# Shaping a minibinder against TsaE

The starting design was a helical minibinder of 67 residues, and it had no reliable docked position on its target. That target was TsaE, a tRNA threonylcarbamoyladenosine biosynthesis protein from Rhodocyclales. Every structure and binding outcome described here came from computation, and nothing was measured.

Target sequence: MRQIDIRNTRLIKTQGLCPVLDLQRQRCQITSFIRRIIVSHAHPSHDNAPSGSLYLANENATLAAGEQLATALPSRLTIVLRGDLGAGKTTLTRGLLRGLGFTGKVKSPTYTLVEPYKDSRIIVYHFDFYRFTHAEEFLEAGLEEYFEGDGIRIVEWPDRANPYLPAADLEVQLQLSAEGGRTLEFRPLSGEGRTCLERFAASHHH

Starting binder sequence: MNPVARALLSAPEESRREFRALSPDERFAVLRRLAEAEEEAEDGSDEGRARRFRRALEEVRRARRRQ

The two are predicted to dock like this:
């Protein structure tokens, strides 16, 4: 069941404005997304509307979007991923981790609740709360401490941990498309999230 | 319910306090060992879960002392 579609975010349908990437049609949607982000910077104080949308034709495109998002990350950010089963949340996370240099296998930590990825520069915590039946399980597992300090938090199924989940900076909504691909919508939830999204948009000019 | 969360709830209070006193890295090590044990477990009783949790906790503590 699609919860967010093009009908509810028609301002993000500006496509075909990609002069450098016209030879690569798969990227025209990204260029439209970039122009919308740049234009919408004037209203960050009350803007919960989606800042842009893009269509990802297949799993490799979802991985690439994650890798590109990795280049935009600050030292500290919490990203929440929304979407139904098979929408590509873990694939996007895998791409992001690969963009940060983590080459191992990535699967969603539905049983362990958290999986750390750490090197000398950065730490990423990947969470999946799919199996929570009560939000207090967040507290029982002591998960609040993973949100303290520098590092990136990527949270699948965030609503299962509310109201105990710390405030997020960036929301990514993933939805399966009838054409067999995925649609991503990005919503900044904080100043840090907005800055990250603007850097992400700027990095797609190639 | 998440099997790892259920094991935490099935554990005696002393073990739960001990778990919460661990560092985040140590807690993750316990959660990882417990998830692996629950994946292979044939005993789905609360007693079995508590036993596997206690063993995971002991293994993490033992591993640290060997360094």
């Amino acid at each position: 069941m699609r919860q967010i579609d093009i009908r509810n975010t028609r301002l993000i349908k500006t496509q075909g404005l990609c002069p450098v990437l016209d030879l690569q049609r798969q990227r025209c949607q990204i260029t439209s997304f970039i122009r919308r982000i740049i234009v919408s910077h004037a209203h960050p104080s009350h803007d919960n509307a989606p800042s842009g949308s893009l269509y990802l034709a297949n799993e490799n495109a979802t991985l690439a979007a994650g890798e590109q998002l990795a280049t935009a990350l600050p030292s500290r950010l919490t990203i929440v991923l929304r979407g139904d089963l098979g929408a590509g949340k873990t694939t996007l996370t895998r791409g992001l981790l690969r963009g940060l240099g983590f080459t191992g296998k990535v699967k969603s930590p539905t049983y362990t609740l958290v999986e750390p990825y750490k090197d000398s520069r950065i730490i990423v915590y990947h969470f999946d709360f799919y199996r929570f039946t009560h939000a207090e399980e967040f507290l029982e597992a002591g998960l609040e401490e993973y949100f303290e300090g520098d590092g990136i938090r990527i949270v699948e199924w965030p609503d299962r941990a509310n109201p105990y989940l710390p405030a997020a900076d960036l929301e990514v909504q993933l939805q399966l498309s009838a054409e067999g691909g995925r649609t991503l919508e990005f919503r900044p939830l904080s100043g840090e999230g907005r800055t990250c999204l603007e850097r992400f948009a700027a990095s797609h000019h190639h | 319910m998440n099997p790892v969360a259920r094991a935490l709830l099935s554990a005696p209070e002393e073990s739960r306090r001990e778990f919460r006193a661990l560092s985040p890295d140590e807690r993750f090590a316990v959660l990882r060992r417990l998830a692996e044990a629950e994946e292979e477990a044939e005993d789905g009783s609360d007693e079995g879960r508590a036993r596997r949790f206690r063993r995971a906790l002991e293994e993490v503590r033992r591993a640290r002392r060997r360094q």

Each trial introduced mutations into the current lead, meaning the best design up to that point, and was judged against it.

## Trial 1: F19E/F28Y

With F19E/F28Y, computed binding went down. The mutations put a charge in place of an aromatic ring in the binder's second helix and added a hydroxyl to a ring in the third. Neither design docked convincingly, so contacts could not explain the drop. The starting design remained the current lead.

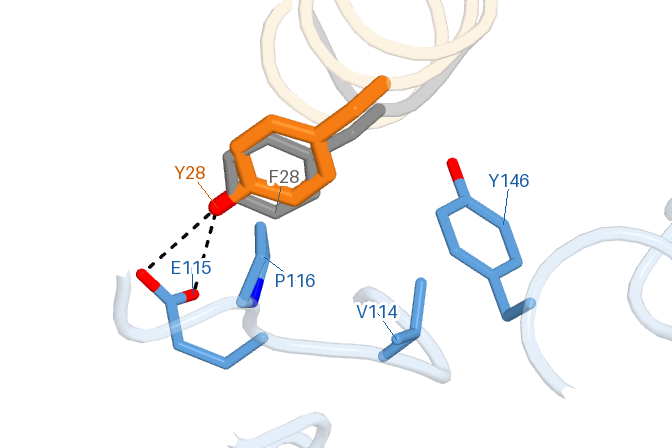
F28Y near target Val114, Glu115, Pro116 and Tyr146, with the old side chain in gray, the new one in orange and target residues in blue. In every panel, a dashed line is a polar contact in that particular model; the text follows the consensus of the predictions, so the two can differ.

## Trial 2: P24L

P24L sent computed binding sharply up. The binder now had a defined pose, in which Leu24, in the third helix, packed against target Glu145 and Tyr146 and hydrogen-bonded to Tyr146 through its backbone. Leucine offers a longer nonpolar side chain than proline and a free backbone NH, and either could have helped seat the helix. This became the current lead.

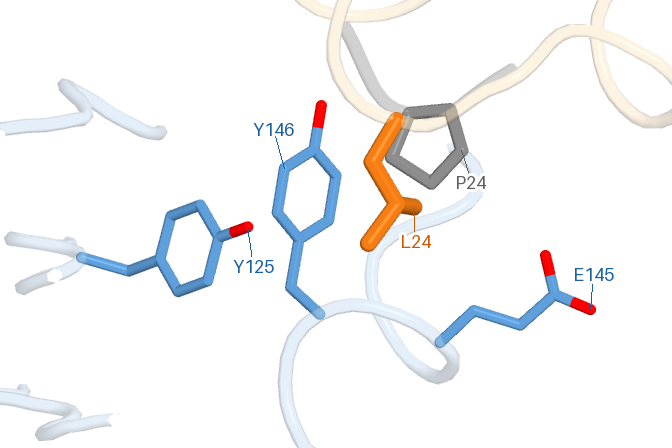
P24L beside target Tyr125, Glu145 and Tyr146.

## Trial 3: L9V

L9V was predicted to be harmless, though it brought no gain. In the binder's first helix, valine rested against target Glu140 just as leucine had, suggesting that this contact did not need the longer side chain. The current lead kept Leu9.

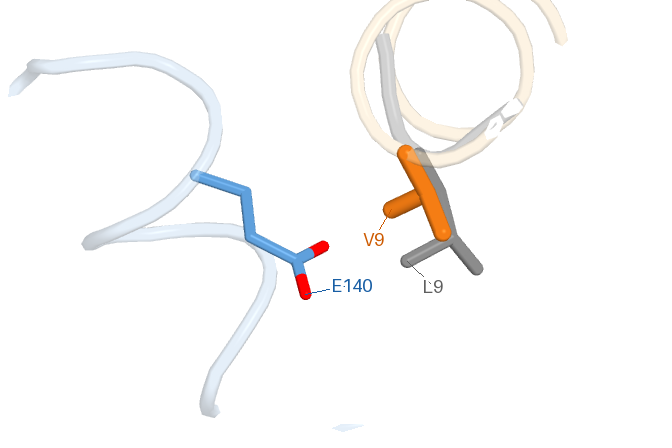
L9V next to target Glu140.

## Trial 4: V4I/R27K

Computed binding fell steeply with V4I/R27K, and the pose became uncertain. Binder Val4 had only grazed target Tyr111, whereas Arg27 had formed a salt bridge with target Glu145 and a hydrogen bond to the Gly142 backbone. Lysine keeps the charge but lacks the broad guanidinium group that can serve both partners at once. That made R27K the likelier cause, although it was not tested alone. Both mutations were dropped.

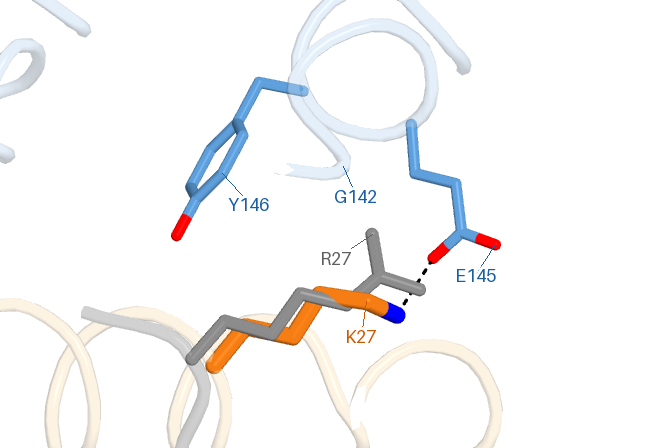
R27K with target Gly142, Glu145 and Tyr146.

## Trial 5: N2H/L31F

N2H/L31F was predicted to be very helpful. Binder Asn2, in the N-terminal loop, had hydrogen-bonded to the backbone of target Thr110, Tyr111 and Arg131. His2 kept the Thr110 bond, packed among target Tyr111, Leu113, Arg131 and Phe132, and bonded to Glu137 through its own backbone. In the third helix, Leu31 had merely brushed the target, while Phe31 settled against its Val114, Ala141, Leu143 and Tyr146.

Binder Met1 also gained a backbone hydrogen bond to target Thr133, and Val4 reached Leu113, while binder Pro3 and Phe19 lost contacts. Both new rings plausibly filled space better, but their contributions could not be separated. The pair was carried forward.

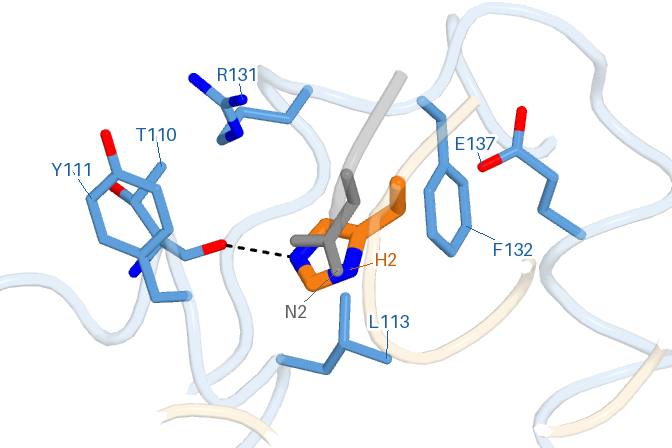
N2H among target Thr110, Tyr111, Leu113, Arg131, Phe132 and Glu137.

## Trial 6: A5V/L8I

Computed binding went up with A5V/L8I, both in the first helix. Val5 lay against target Glu137, as alanine had, and Ile8 only skimmed Glu140 and Ala141, where leucine had packed on Ala141. Meanwhile, binder Phe31 picked up packing with target Thr112 and Leu113. The benefit may therefore have come from a small adjustment in how the helices sat. Both mutations entered the current lead.

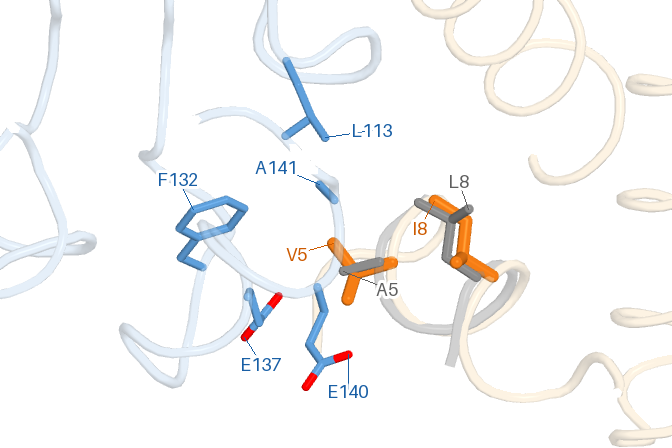
A5V/L8I facing target Leu113, Phe132, Glu137, Glu140 and Ala141.

## Trial 7: F28M

F28M left computed binding essentially unchanged. Binder Phe28 had covered the target strand at Val114, Glu115 and Pro116, with a backbone hydrogen bond to Tyr146. Methionine lost that bond but packed on Val114, Pro116, Tyr125 and Tyr146, while binder Phe31 slipped away from Thr112 and Tyr146. A flexible nonpolar chain could apparently stand in for the ring. The current lead retained Phe28.

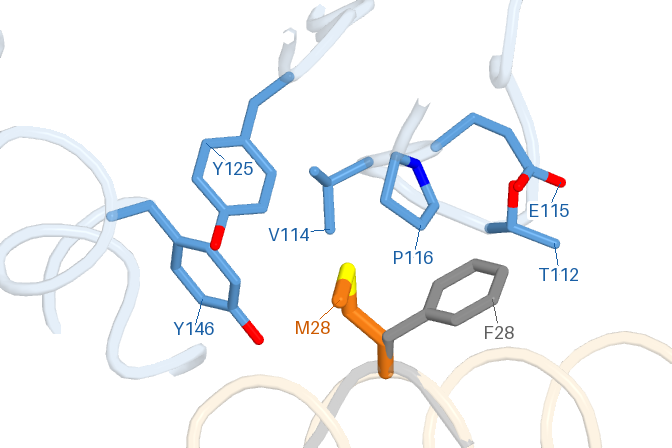
F28M against target Val114, Glu115, Pro116, Tyr125 and Tyr146.

## Trial 8: R20E

The charge reversal R20E was predicted to be harmless. Arg20, in the binder's second helix, had hydrogen-bonded to the backbone of target Leu139, and glutamate found no lasting partner. The bond thus seemed dispensable, perhaps because water could readily replace it. With nothing gained, Arg20 stayed.

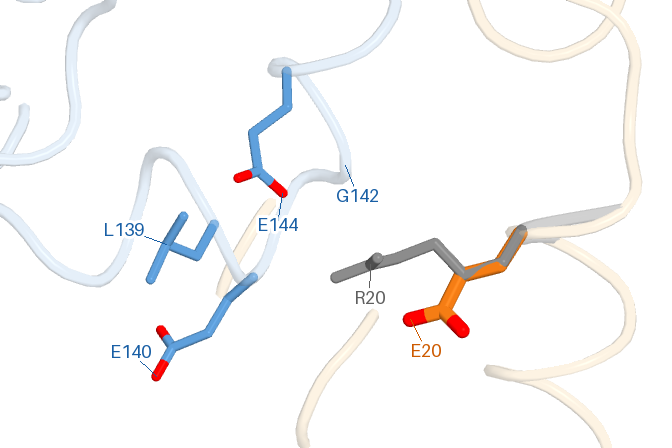
R20E near target Leu139, Glu140, Gly142 and Glu144.

## Trial 9: V5P/F31L

Computed binding held steady with V5P/F31L. Binder Pro5 kept the contact with target Glu137, and proline is often tolerated near the start of a helix. Leu31 made only light contact with the patch that phenylalanine had packed against. The ring was therefore not essential in this setting, despite its closer fit, though Pro5 might have offset a loss. Neither mutation was adopted.

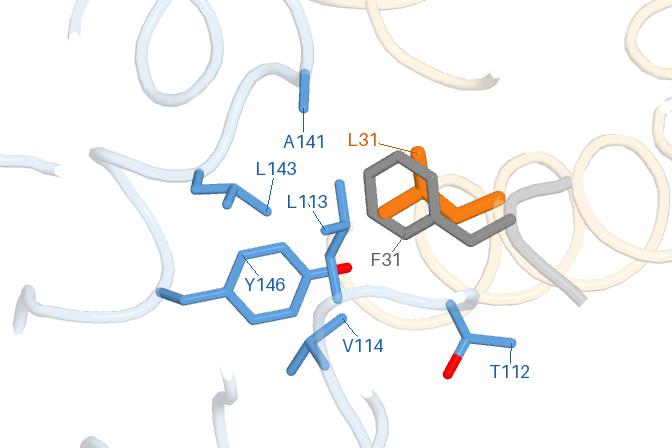
F31L over target Thr112, Leu113, Val114, Ala141, Leu143 and Tyr146.

## Trial 10: R32M

R32M made no appreciable difference to computed binding. At this third-helix position, arginine and methionine both sat at the very edge of target Thr112. With so little contact, the charge probably had little to contribute. The current lead was unchanged.

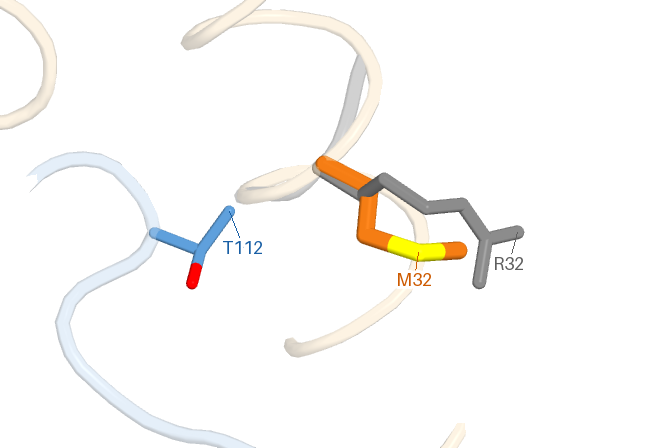
R32M beside target Thr112.

## Trial 11: I8Y/R20S

I8Y/R20S was predicted to be strongly harmful. Binder Tyr8 packed on target Glu140, and Ser20 gave up the bond to the Leu139 backbone. In the third helix, Phe28 lost its backbone bond to target Tyr146, and Phe31 lost its packing on Ala141 and Tyr146. Since the Leu139 bond had been expendable in trial 8, suspicion fell on the bulky tyrosine, which may have levered the binder out of position. The pair was discarded.

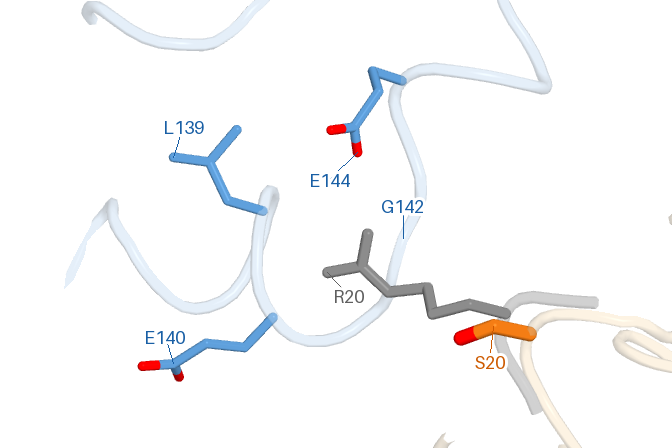
R20S near target Leu139, Glu140, Gly142 and Glu144.

## Trial 12: V4M/F28M

V4M/F28M brought computed binding down. Binder Met4 still packed on target Leu113, and Met28 made the same contacts as in trial 7. Binder Val5 gained a contact with target Glu140, but Phe31 left Tyr146 and Ala35 left Tyr111 and Thr112. Because F28M alone had been neutral, the longer side chain at position 4, or its combination with Met28, probably disturbed the fit. The current lead stood.

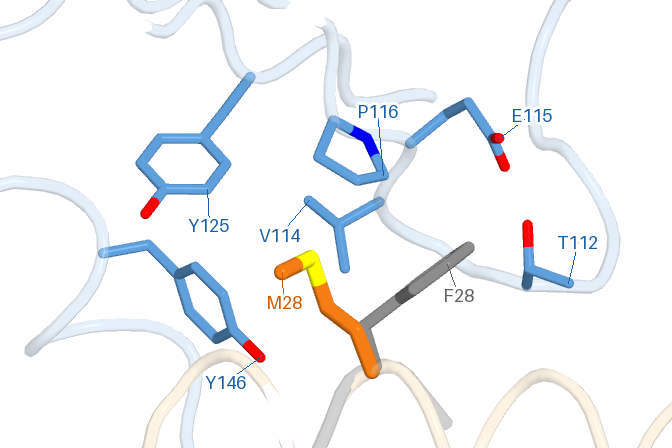
F28M with target Thr112, Val114, Pro116, Tyr125 and Tyr146.

## Trial 13: H2R/I8L

Computed binding dropped a long way with H2R/I8L. Binder Arg2 kept the bond to the target's Thr110 backbone and the packing on Tyr111 and Arg131, but lost histidine's contacts with Leu113, Phe132 and Glu137. Leu8 returned to target Ala141, and binder Phe31 and Ala35 each lost some packing. Leucine had already served at position 8 in earlier leads, which pointed toward arginine as the main problem. Neither mutation was kept.

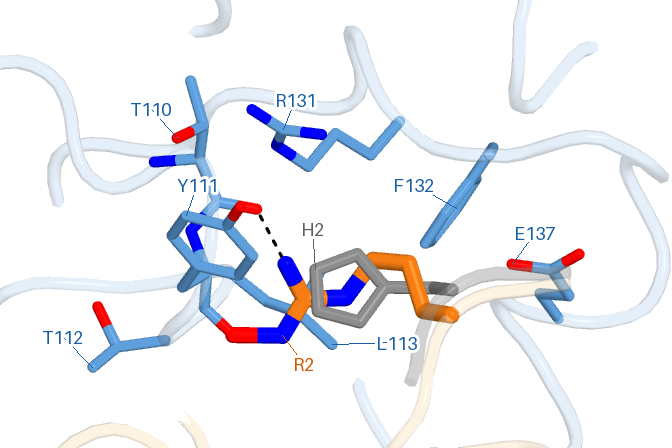
H2R amid target Thr110, Tyr111, Leu113, Arg131, Phe132 and Glu137.

## Trial 14: M1R/F28K

M1R/F28K was predicted to be severely harmful, and the binder no longer docked reliably. Its Met1 had packed on target Glu137 and made a backbone hydrogen bond to Thr133, while Phe28 had covered Val114 and Pro116. Lysine would bring a charge onto that nonpolar patch, a likely penalty, but the arginine could also have contributed. Both were left behind.

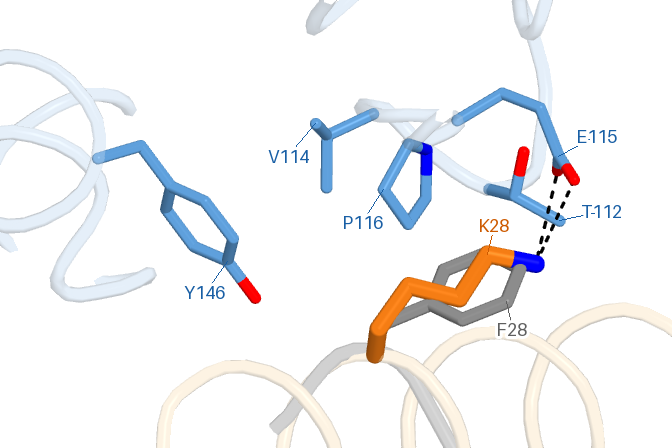
F28K by target Thr112, Val114, Glu115, Pro116 and Tyr146.

## Trial 15: L24T/F28K

With L24T/F28K, computed binding went far down and no dependable pose remained. Binder Leu24 and Phe28, one helical turn apart, had both engaged target Tyr146, and the mutations made that face of the helix much more polar. A second loss of pose with Lys28 strengthened the case against it, although the short threonine may have added to the damage. The variant was set aside.

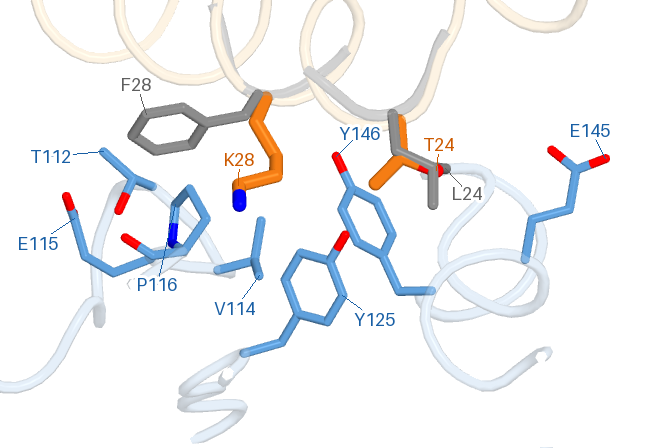
L24T/F28K, laid onto the earlier design's pose, with target Val114, Pro116, Tyr125, Glu145 and Tyr146.

## Trial 16: L24E

On its own, L24E was predicted to be highly harmful. Binder Glu24 preserved the packing on target Glu145 and Tyr146 and the backbone bond to Tyr146, and even added a hydrogen bond to Tyr125. The likely cost was a partly buried carboxylate next to the like charge of Glu145, which the extra bond could not repay. Leu24 remained in the current lead.

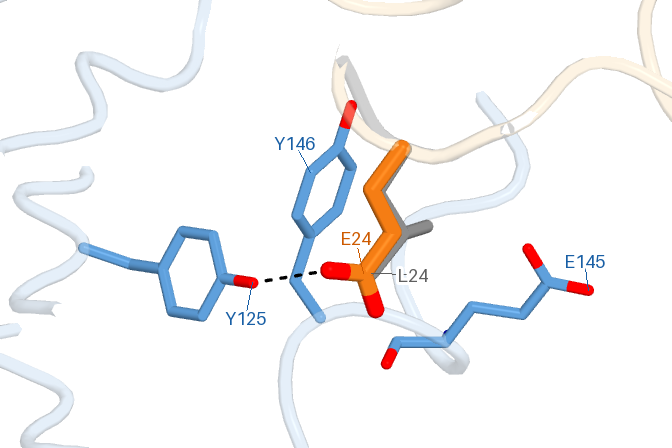
L24E next to target Tyr125, Glu145 and Tyr146.

## Trial 17: H2R

H2R alone drove computed binding steeply down. This time binder Arg2 retained all of histidine's partners and added a bond to the target's Tyr111 backbone, while binder Val4 lost its packing on Leu113. Those changes hardly explained so large a drop. A long cation may be poorly suited to a partly nonpolar site beside target Arg131. The result showed that H2R could have accounted for trial 13 by itself, and His2 was retained.

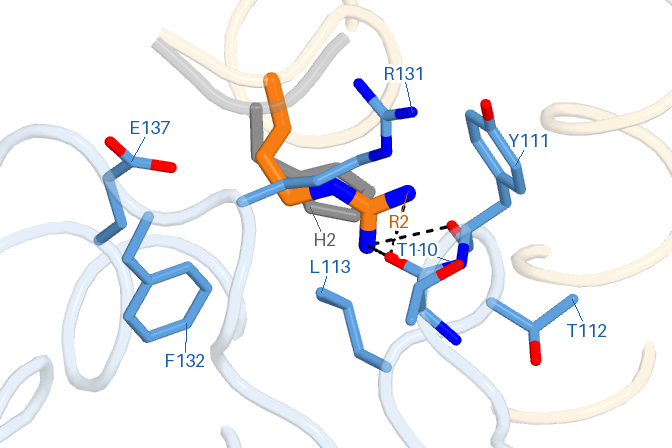
H2R with target Thr110, Tyr111, Thr112, Leu113, Arg131, Phe132 and Glu137.

## Trial 18: H2Y/F28M

Computed binding was much lower with H2Y/F28M. Binder Tyr2 packed on the same residues as histidine, but bonded to the backbone of target Tyr111 and Thr112 in place of Thr110 and lost the Glu137 bond. Met28 repeated its earlier contacts, and binder Ala35 lost touch with target Thr112. As F28M had been neutral alone, tyrosine was the probable cause, suggesting that size and hydrogen-bond geometry mattered here as well as charge. The current lead did not change.

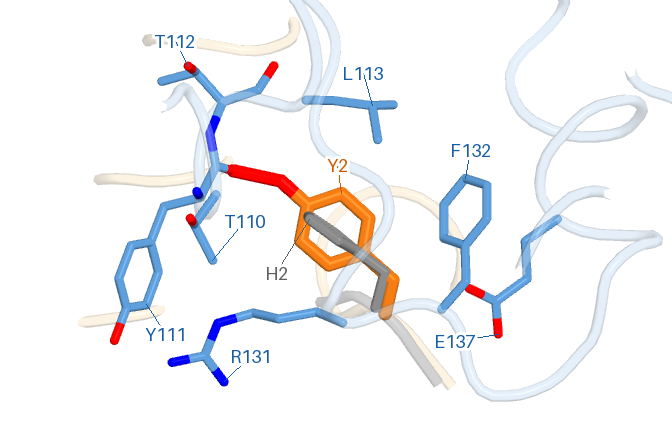
H2Y among target Thr110, Tyr111, Thr112, Leu113, Arg131, Phe132 and Glu137.

## The final design and what TsaE wants

The best design was the one from trial 6, carrying N2H/A5V/L8I/P24L/L31F. Its computed binding was far above that of the start, and its interface was predicted with confidence.

Final binder sequence: MHPVVRAILSAPEESRREFRALSLDERFAVFRRLAEAEEEAEDGSDEGRARRFRRALEEVRRARRRQ

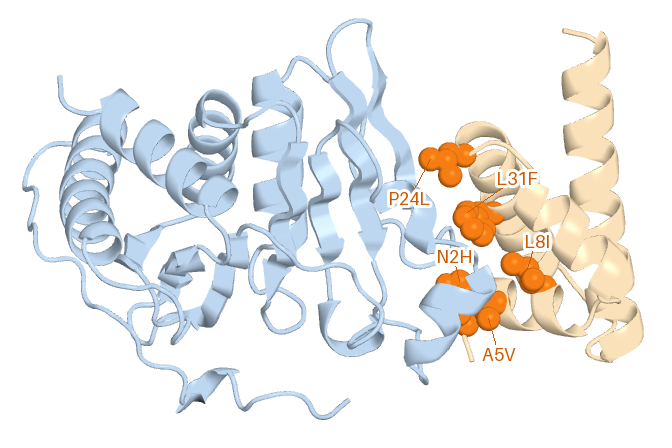
The final complex, with the target in pale blue, the binder in pale orange and side chains that differ from the start as orange spheres.

The predictions favor a binder that holds TsaE in two neighboring places. At the target loops around Tyr111 and Phe132, they favor histidine at binder position 2, a compact ring able both to pack and to hydrogen-bond to the Thr110 backbone. Nearby, they lean toward modest nonpolar side chains, such as valine at positions 4 and 5 and isoleucine at 8.

Along the binder's third helix, they favor leucine at 24 against target Glu145 and Tyr146, phenylalanine or methionine at 28 over Val114 and Pro116, and phenylalanine or perhaps leucine at 31. Polar contacts flank this nonpolar face, with binder Arg27 holding target Glu145 and Gly142, and binder Asp25 paired with target Lys118, a salt bridge that was never varied. Positions 9, 20 and 32 each tolerated a substitution.

The clearest things to avoid, according to the predictions, are arginine at 2 and proline or glutamate at 24. Paired mutations also argue, less directly, against tyrosine at 2 or 8, methionine at 4, and lysine at 27 or 28. On this surface, an added hydrogen bond did not improve computed binding when the side chain's size or charge seemed ill suited to its surroundings.